Mutating an antibody Fv against a streptococcal conserved domain protein

The target, a conserved domain protein from Streptococcus (possibly one domain of it): MDAIRIYARSQVQPVLEKYIYQAYENDLKAIKVTVFYPVDDQEAKRIIELCRDIPAVLDAKWLFGTVIFKVYLKH

The starting Fv: VH: EVQLLESGGDLIQPGGSLRLSCAASGVTISDYPMSWVRQAPGKGLEWVSIIYPDEPTDYADSVKGRFTISRDNSKNTLYLQMHSLRAEDTAVYYCARIFWAYFMDVWGKGTTVTVSS VL: DIVMTQSPSFLSASVGDRVTITCRASQGIKRRLAWYQQKPGKAPKLLIQAAKLLQSGVPSRFSGSGSGTEFTLTISSLQPEDFATYYCQQLGSPPFTFGQGTKVEIK

Structure prediction before any mutation:
Amino acid sequence: MDAIRIYARSQVQPVLEKYIYQAYENDLKAIKVTVFYPVDDQEAKRIIELCRDIPAVLDAKWLFGTVIFKVYLKH
Amino acid sequence: EVQLLESGGDLIQPGGSLRLSCAASGVTISDYPMSWVRQAPGKGLEWVSIIYPDEPTDYADSVKGRFTISRDNSKNTLYLQMHSLRAEDTAVYYCARIFWAYFMDVWGKGTTVTVSS
Amino acid sequence: DIVMTQSPSFLSASVGDRVTITCRASQGIKRRLAWYQQKPGKAPKLLIQAAKLLQSGVPSRFSGSGSGTEFTLTISSLQPEDFATYYCQQLGSPPFTFGQGTKVEIK
């Protein structure tokens, strides 16, 4: 699986942690994260910071103006 | 800061029962798998039990049928109910958070159970 | 059950030495392996998460490698505070077994 779908703000951290490590163990370079709620600049920053705090994550980027984030993994 | 604190360890006779508690702060334990691990005096670490967020449980063969893991989400507390205790159950019991089947990143300080005649 | 075999069981080394501890799983576990340090009377402390990711606050002299069935913990320059017992643990499938431990003594 190379895409994550998140439906609530309260579920972002636990869902990210679970699926990012699954992708890491399968040697994926990157994954796509889609949230199914409105994303403003503040929420985008929060999601980016959560991703960057996960040890398996190399970097994370918001596709500006969308509900999509790209998360790059360490190898 | 995530903290786990075990309690309920005691000296008890074989065949007795005890209930261990693990109070958590800084984490919602229903979001992560939680586990008990024990260590007999002078011995290595032995995994005992796990409870998952969606509530499936599993146990080491040595404790199946005698121990029950559970949690109370309103109290953010993990439990280990122990019955039919044996001398070989003598150990320090740790609770730990499992990070999505990859490691136990937070451990409690342990609580000591001694089973002797 | 997945059997975890650590090597060596005991190790004596000098300050500054490079130390390598290996852990072998009887079945493939991908990267679902952790390394812990335990000092007498204390709870285990996570050193390496998911085979090779260094836990926050752990000195960079510790490193992990491996995937599948063979894993290695390395201490690049042994320090006096590294006197401890080291455990690997698999989390590939229950029961989530530990290796038997490696006791490191400093000369």

Heavy-chain residues carry the prefix H:, light-chain residues L:, and target residues none. Numbering runs sequentially along each chain, without an antibody numbering scheme. All structures and binding outcomes here were computed, and none was measured.

The site centred on the helical residues E17, K18, Y21, Y24 and E25, flanked by D27, P55 and A56 in loops. CDR-H3 covered E17, K18 and Y21, CDR-L1 offered positive charges to E25 and D27, and CDR-L2 lay against Y21, Y24 and A56. Each step was compared with the baseline, the best design up to that point.

For L:K52→R, predicted binding to the target was higher. This CDR-L2 lysine had only grazed Y24 and H75, whereas arginine donated a hydrogen bond to the H75 backbone. Its longer reach probably helped, even though L:K30 lost its salt bridge with E25. The variant became the baseline.

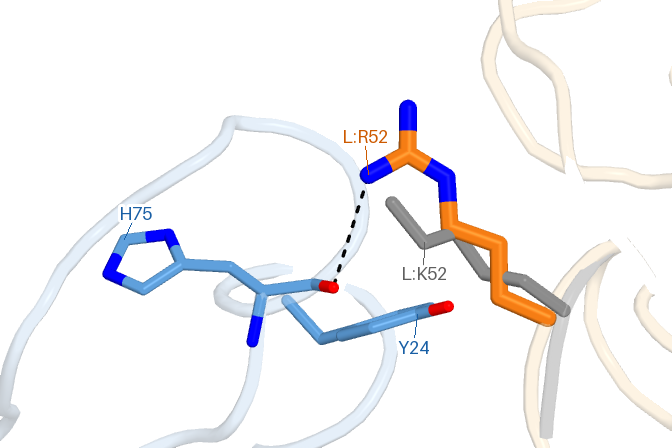
L:K52→R beside Y24 and H75, with the old side chain in gray, the new one in orange and target residues in blue. Only one of the repeated predictions is pictured each time, with dashes for its possible hydrogen bonds; the text goes by what most predictions agree on, which may be fewer bonds.

The H:Y102→R variant was predicted to bind far worse and was dropped. The CDR-H3 tyrosine had rested on Y21 and E25, hydrogen bonding to E25 and to the backbone of Y21 and Q22. Arginine might seem a natural partner for E25, but no reliable pose emerged, suggesting that charge could not replace the ring's fit.

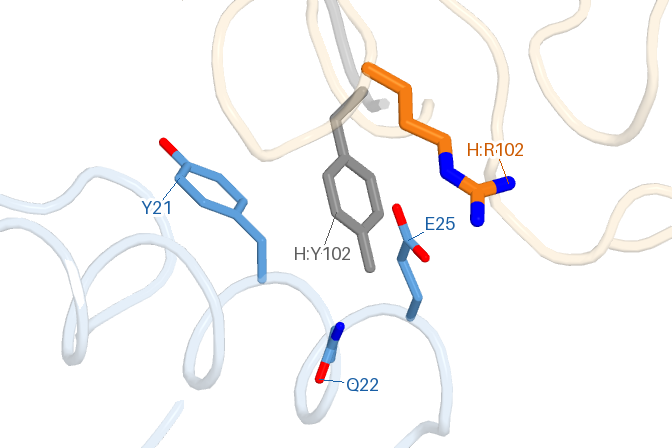
H:Y102→R with Y21, Q22 and E25.

When H:W100→F + H:F103→L + L:R31→F + L:L53→Y was introduced, modelled binding declined sharply. The original residues spanned the site: H:W100 on E17 and K18, H:F103 on Y21, L:R31 on Y24, E25 and D27, and L:L53 on Y21, Y24, P55 and A56. The variant could not be placed with confidence, and no single mutation could be blamed.

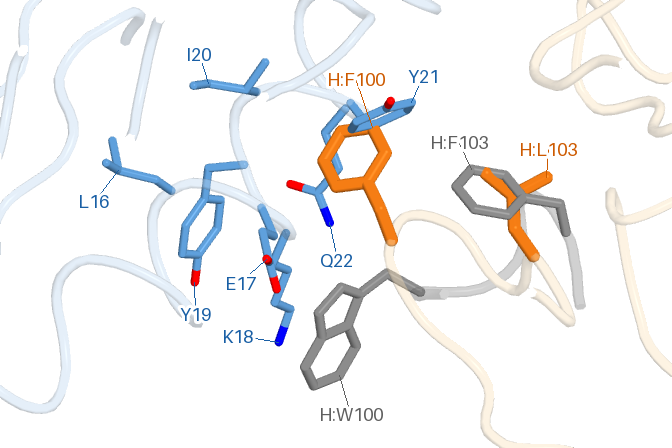
H:W100→F + H:F103→L laid onto the earlier pose, with target residues L16 through Q22.

For L:L53→T alone, computed binding was much lower, again without a dependable pose. The CDR-L2 leucine had nestled against Y21, Y24, P55 and A56. Threonine is shorter and more polar, so it probably covered this hydrophobic patch poorly.

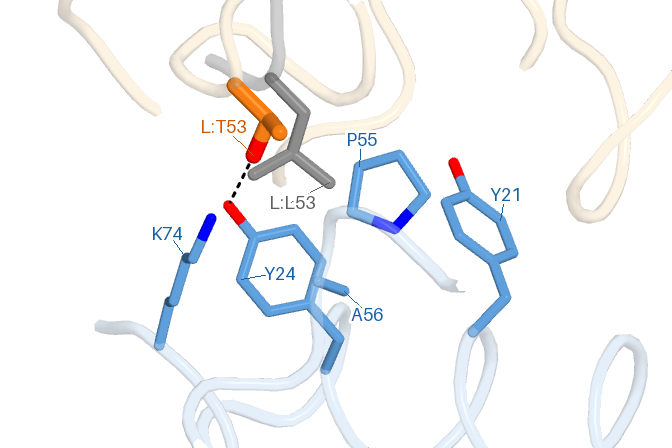
L:L53→T with Y21, Y24, P55, A56 and K74.

The H:P53→T + H:A101→M + L:I29→V + L:R32→K variant was a keeper, with better predicted binding. H:M101 in CDR-H3 reached Y21, where alanine had made no lasting contact. In CDR-L1, L:K32 gave up the arginine's salt bridge with E25, leaned on Y21 and hydrogen bonded to it through its own backbone. H:T53 and L:V29, like their predecessors, had no stable target contact.

The pose also shifted. H:W100 gained Y21, I54 and a hydrogen bond to the E17 backbone, while H:F99 left E17 and Y21, and H:Y102 stopped packing against Y21. The rearrangement around Y21 may explain the gain, but the credit belonged to the group, which entered the baseline whole.

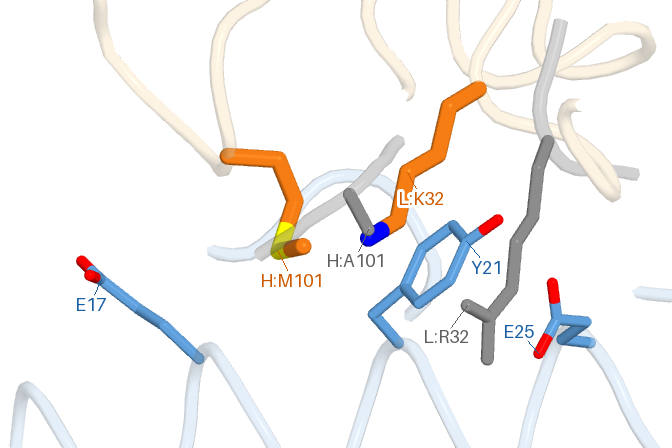
L:R32→K + H:A101→M with E17, Y21 and E25.

With L:R31→L introduced, predicted binding fell steeply. This CDR-L1 arginine had lain across Y21, Y24 and E25, made hydrogen bonds with Y21 and the Y24 backbone, and formed a salt bridge with D27. Leucine kept only the packing against Y24. The pose moved and H:W100 lost its new contacts, suggesting that the arginine helped position the whole Fv.

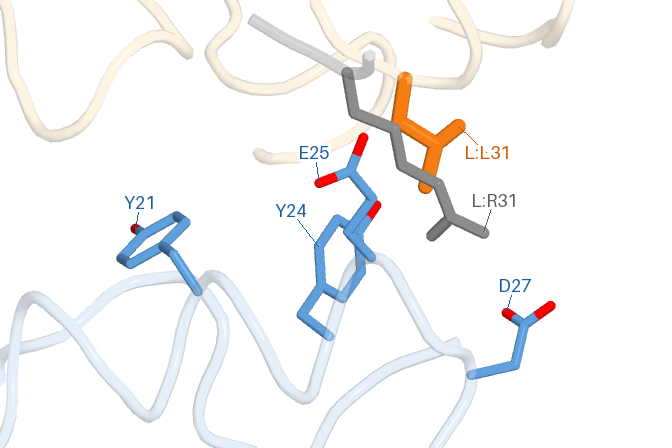
L:R31→L with Y21, Y24, E25 and D27.

For L:G92→E, modelled binding was higher, and the mutation joined the baseline. Neither residue at this CDR-L3 position held a contact with the target, and L:K32 even lost its backbone hydrogen bond to Y21. The contacts did not explain the improvement.

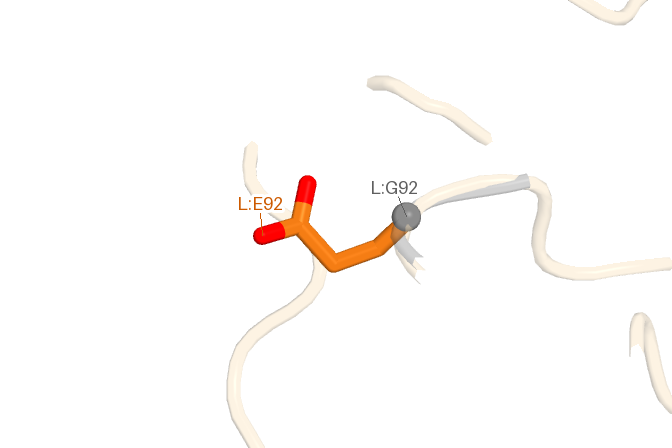
L:G92→E, with no target residue close enough to be drawn.

The L:R31→L + L:L53→I variant was dropped, its predicted binding being far weaker. L:L31 touched Y24 and E25 but lacked the arginine's hydrogen bonds and its salt bridge with D27. L:I53 kept Y24, P55 and A56 but lost the leucine's contact with K74. Since L:R31→L had already been very costly alone, this step said little about isoleucine.

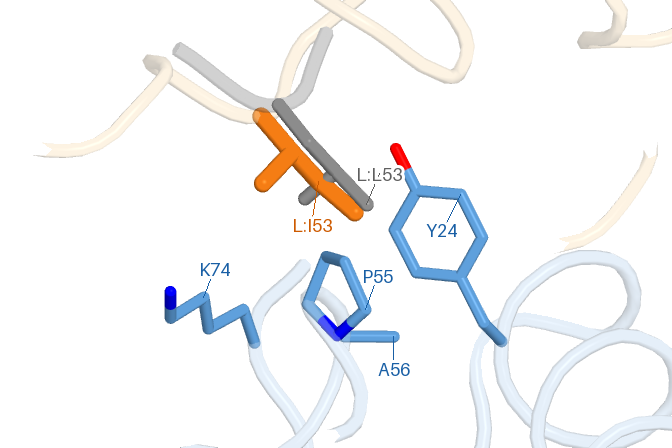
L:L53→I with Y24, P55, A56 and K74.

When L:R31→Y was tried, computed binding again declined sharply. Tyrosine preserved the packing against Y24 and E25, but neither the hydrogen bonds nor the pairing with D27. Together with the leucine result, this implied that the position needed arginine's charge and hydrogen-bond donors as well as its bulk.

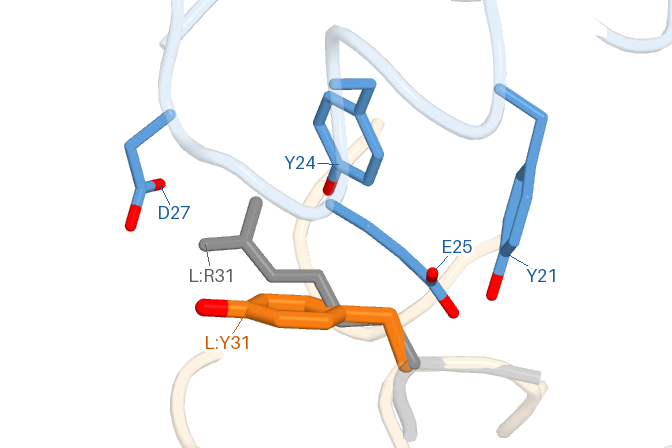
L:R31→Y with Y21, Y24, E25 and D27.

For H:W100→L, predicted binding was lower. Tryptophan had stretched from E17 and Y21 to I54, P55 and A56, and hydrogen bonded to the E17 backbone. Leucine, smaller and without a side-chain donor, touched only E17, K18 and Y21. H:F99 moved from D53 back to E17 and Y21, and H:M101 lost Y21. The large indole ring seemed suited to bridging helix and loop.

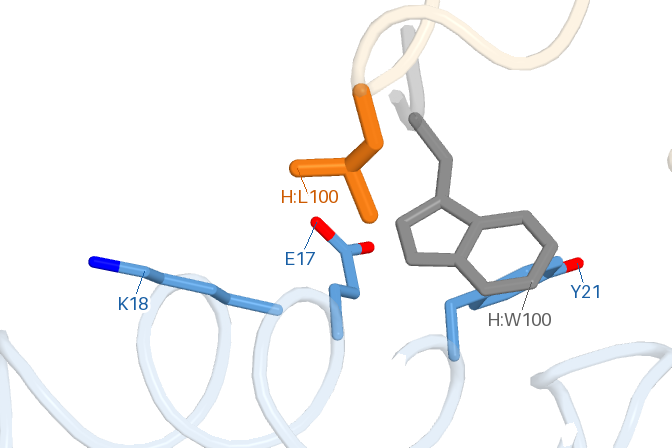
H:W100→L with E17, K18 and Y21, the old binder laid onto the new pose.

The H:Y52→N + L:K30→G variant was predicted to bind better and became the baseline. The CDR-H2 position had no persistent target contact before or after. In CDR-L1, glycine gave up the lysine's packing against E25 and merely brushed Y21 and E25, but the backbones of L:R31 and L:K32 gained hydrogen bonds to E25 and Y21, respectively. Glycine's flexibility may have let the loop settle closer, though neither mutation was tested alone.

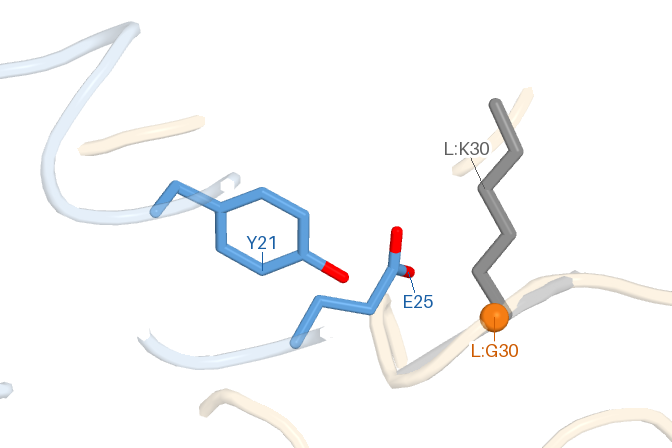
L:K30→G with Y21 and E25.

Once L:R31→H + L:R52→M was introduced, modelled binding deteriorated greatly, and no credible pose remained. In this baseline both arginines formed salt bridges with D27. Histidine is shorter and mostly neutral, and methionine is uncharged, so the pair probably left D27 without a partner.

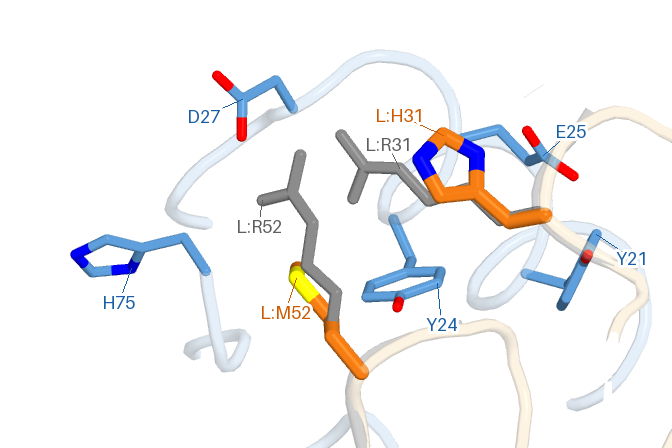
L:R31→H + L:R52→M with Y21, Y24, E25, D27 and H75.

For H:M101→I + L:Q49→E, computed binding was far lower. Isoleucine still touched Y21, and glutamate at the framework position still touched P55, so the contacts offered no explanation. A branched side chain crowding CDR-H3 or a poorly solvated charge beside P55 were possible causes that this step could not separate.

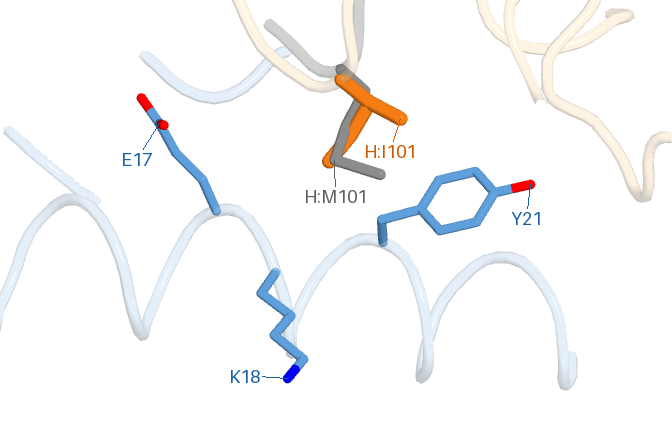
H:M101→I with E17, K18 and Y21.

The H:W100→M + L:R31→L + L:R52→P + L:L53→F variant was predicted to bind far worse and was discarded. It removed the indole spanning helix and loop, both partners of D27 and the leucine on the hydrophobic patch, and its placement was unreliable. Proline may also have distorted CDR-L2, although L:R31→L had caused a large loss even alone.

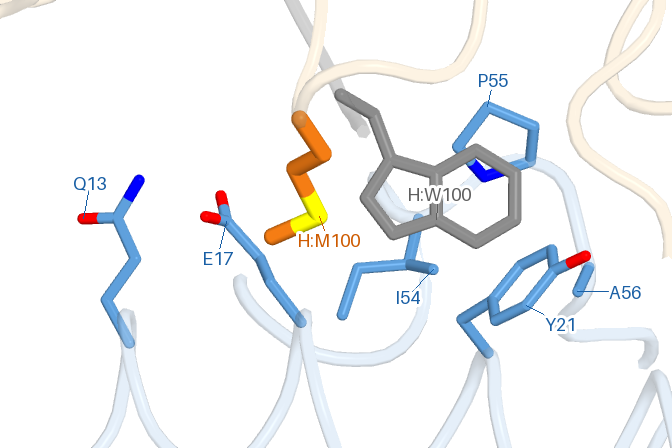
H:W100→M laid onto the earlier pose, with E17, Y21, I54, P55 and A56.

When H:W100→F + H:M101→A + H:Y102→N + L:G30→R was introduced, predicted binding declined severely. H:F100 still reached Y21, I54, P55 and A56 and added I20, but it bonded to E17 through its own backbone, having no ring NH. H:A101 still touched Y21, and L:R30 met E25. H:N102 had no steady target contact, nor by then did the tyrosine it replaced. With so much preserved, the cause was unclear, though the missing indole and glycine were both candidates.

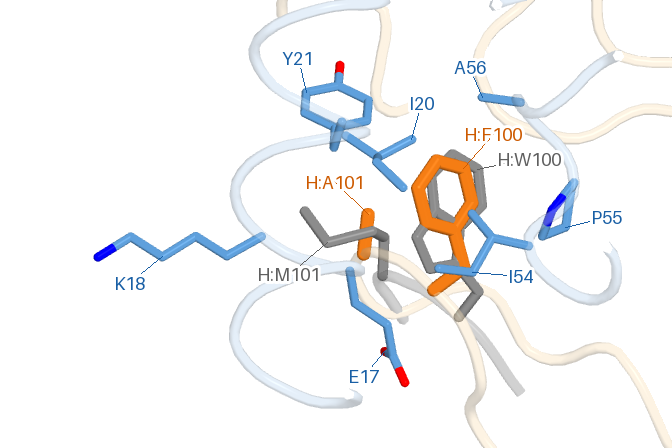
H:W100→F + H:M101→A with E17, K18, I20, Y21, I54, P55 and A56.

The best design overall carried H:Y52→N + H:P53→T + H:A101→M + L:I29→V + L:K30→G + L:R32→K + L:K52→R + L:G92→E. It was predicted to bind far better than the start, with a confidently modelled interface.

Its sequence: VH: EVQLLESGGDLIQPGGSLRLSCAASGVTISDYPMSWVRQAPGKGLEWVSIINTDEPTDYADSVKGRFTISRDNSKNTLYLQMHSLRAEDTAVYYCARIFWMYFMDVWGKGTTVTVSS VL: DIVMTQSPSFLSASVGDRVTITCRASQGVGRKLAWYQQKPGKAPKLLIQAARLLQSGVPSRFSGSGSGTEFTLTISSLQPEDFATYYCQQLESPPFTFGQGTKVEIK

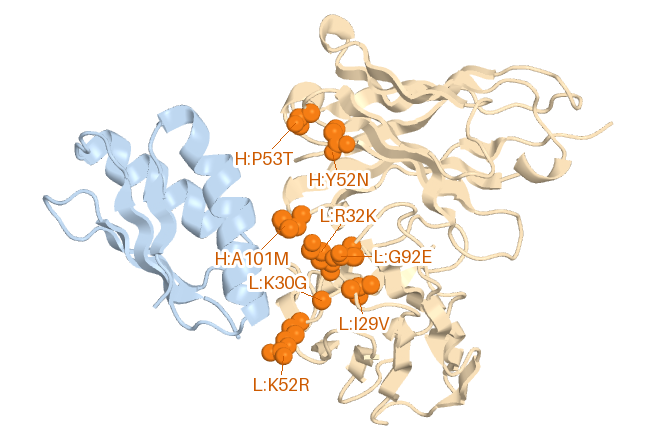
The final complex, with the target in pale blue, the binder in pale orange and side chains that differ from the start as orange spheres.

Against this target, the predictions favored arginine at L:31, lying along Y24 and E25 and pairing with D27, supported by L:R52. They favored tryptophan at H:100, bonding to the E17 backbone while covering Y21, I54, P55 and A56, and leucine at L:53, against Y24, P55, A56 and K74. H:M101 and L:K32 around Y21, and L:G30 beside them, also belonged to the favored design, though each arrived with other mutations. The predictions argued against neutral replacements for L:R31, a small polar residue at L:53, a smaller side chain at H:100 and, at least in the early pose, arginine at H:102.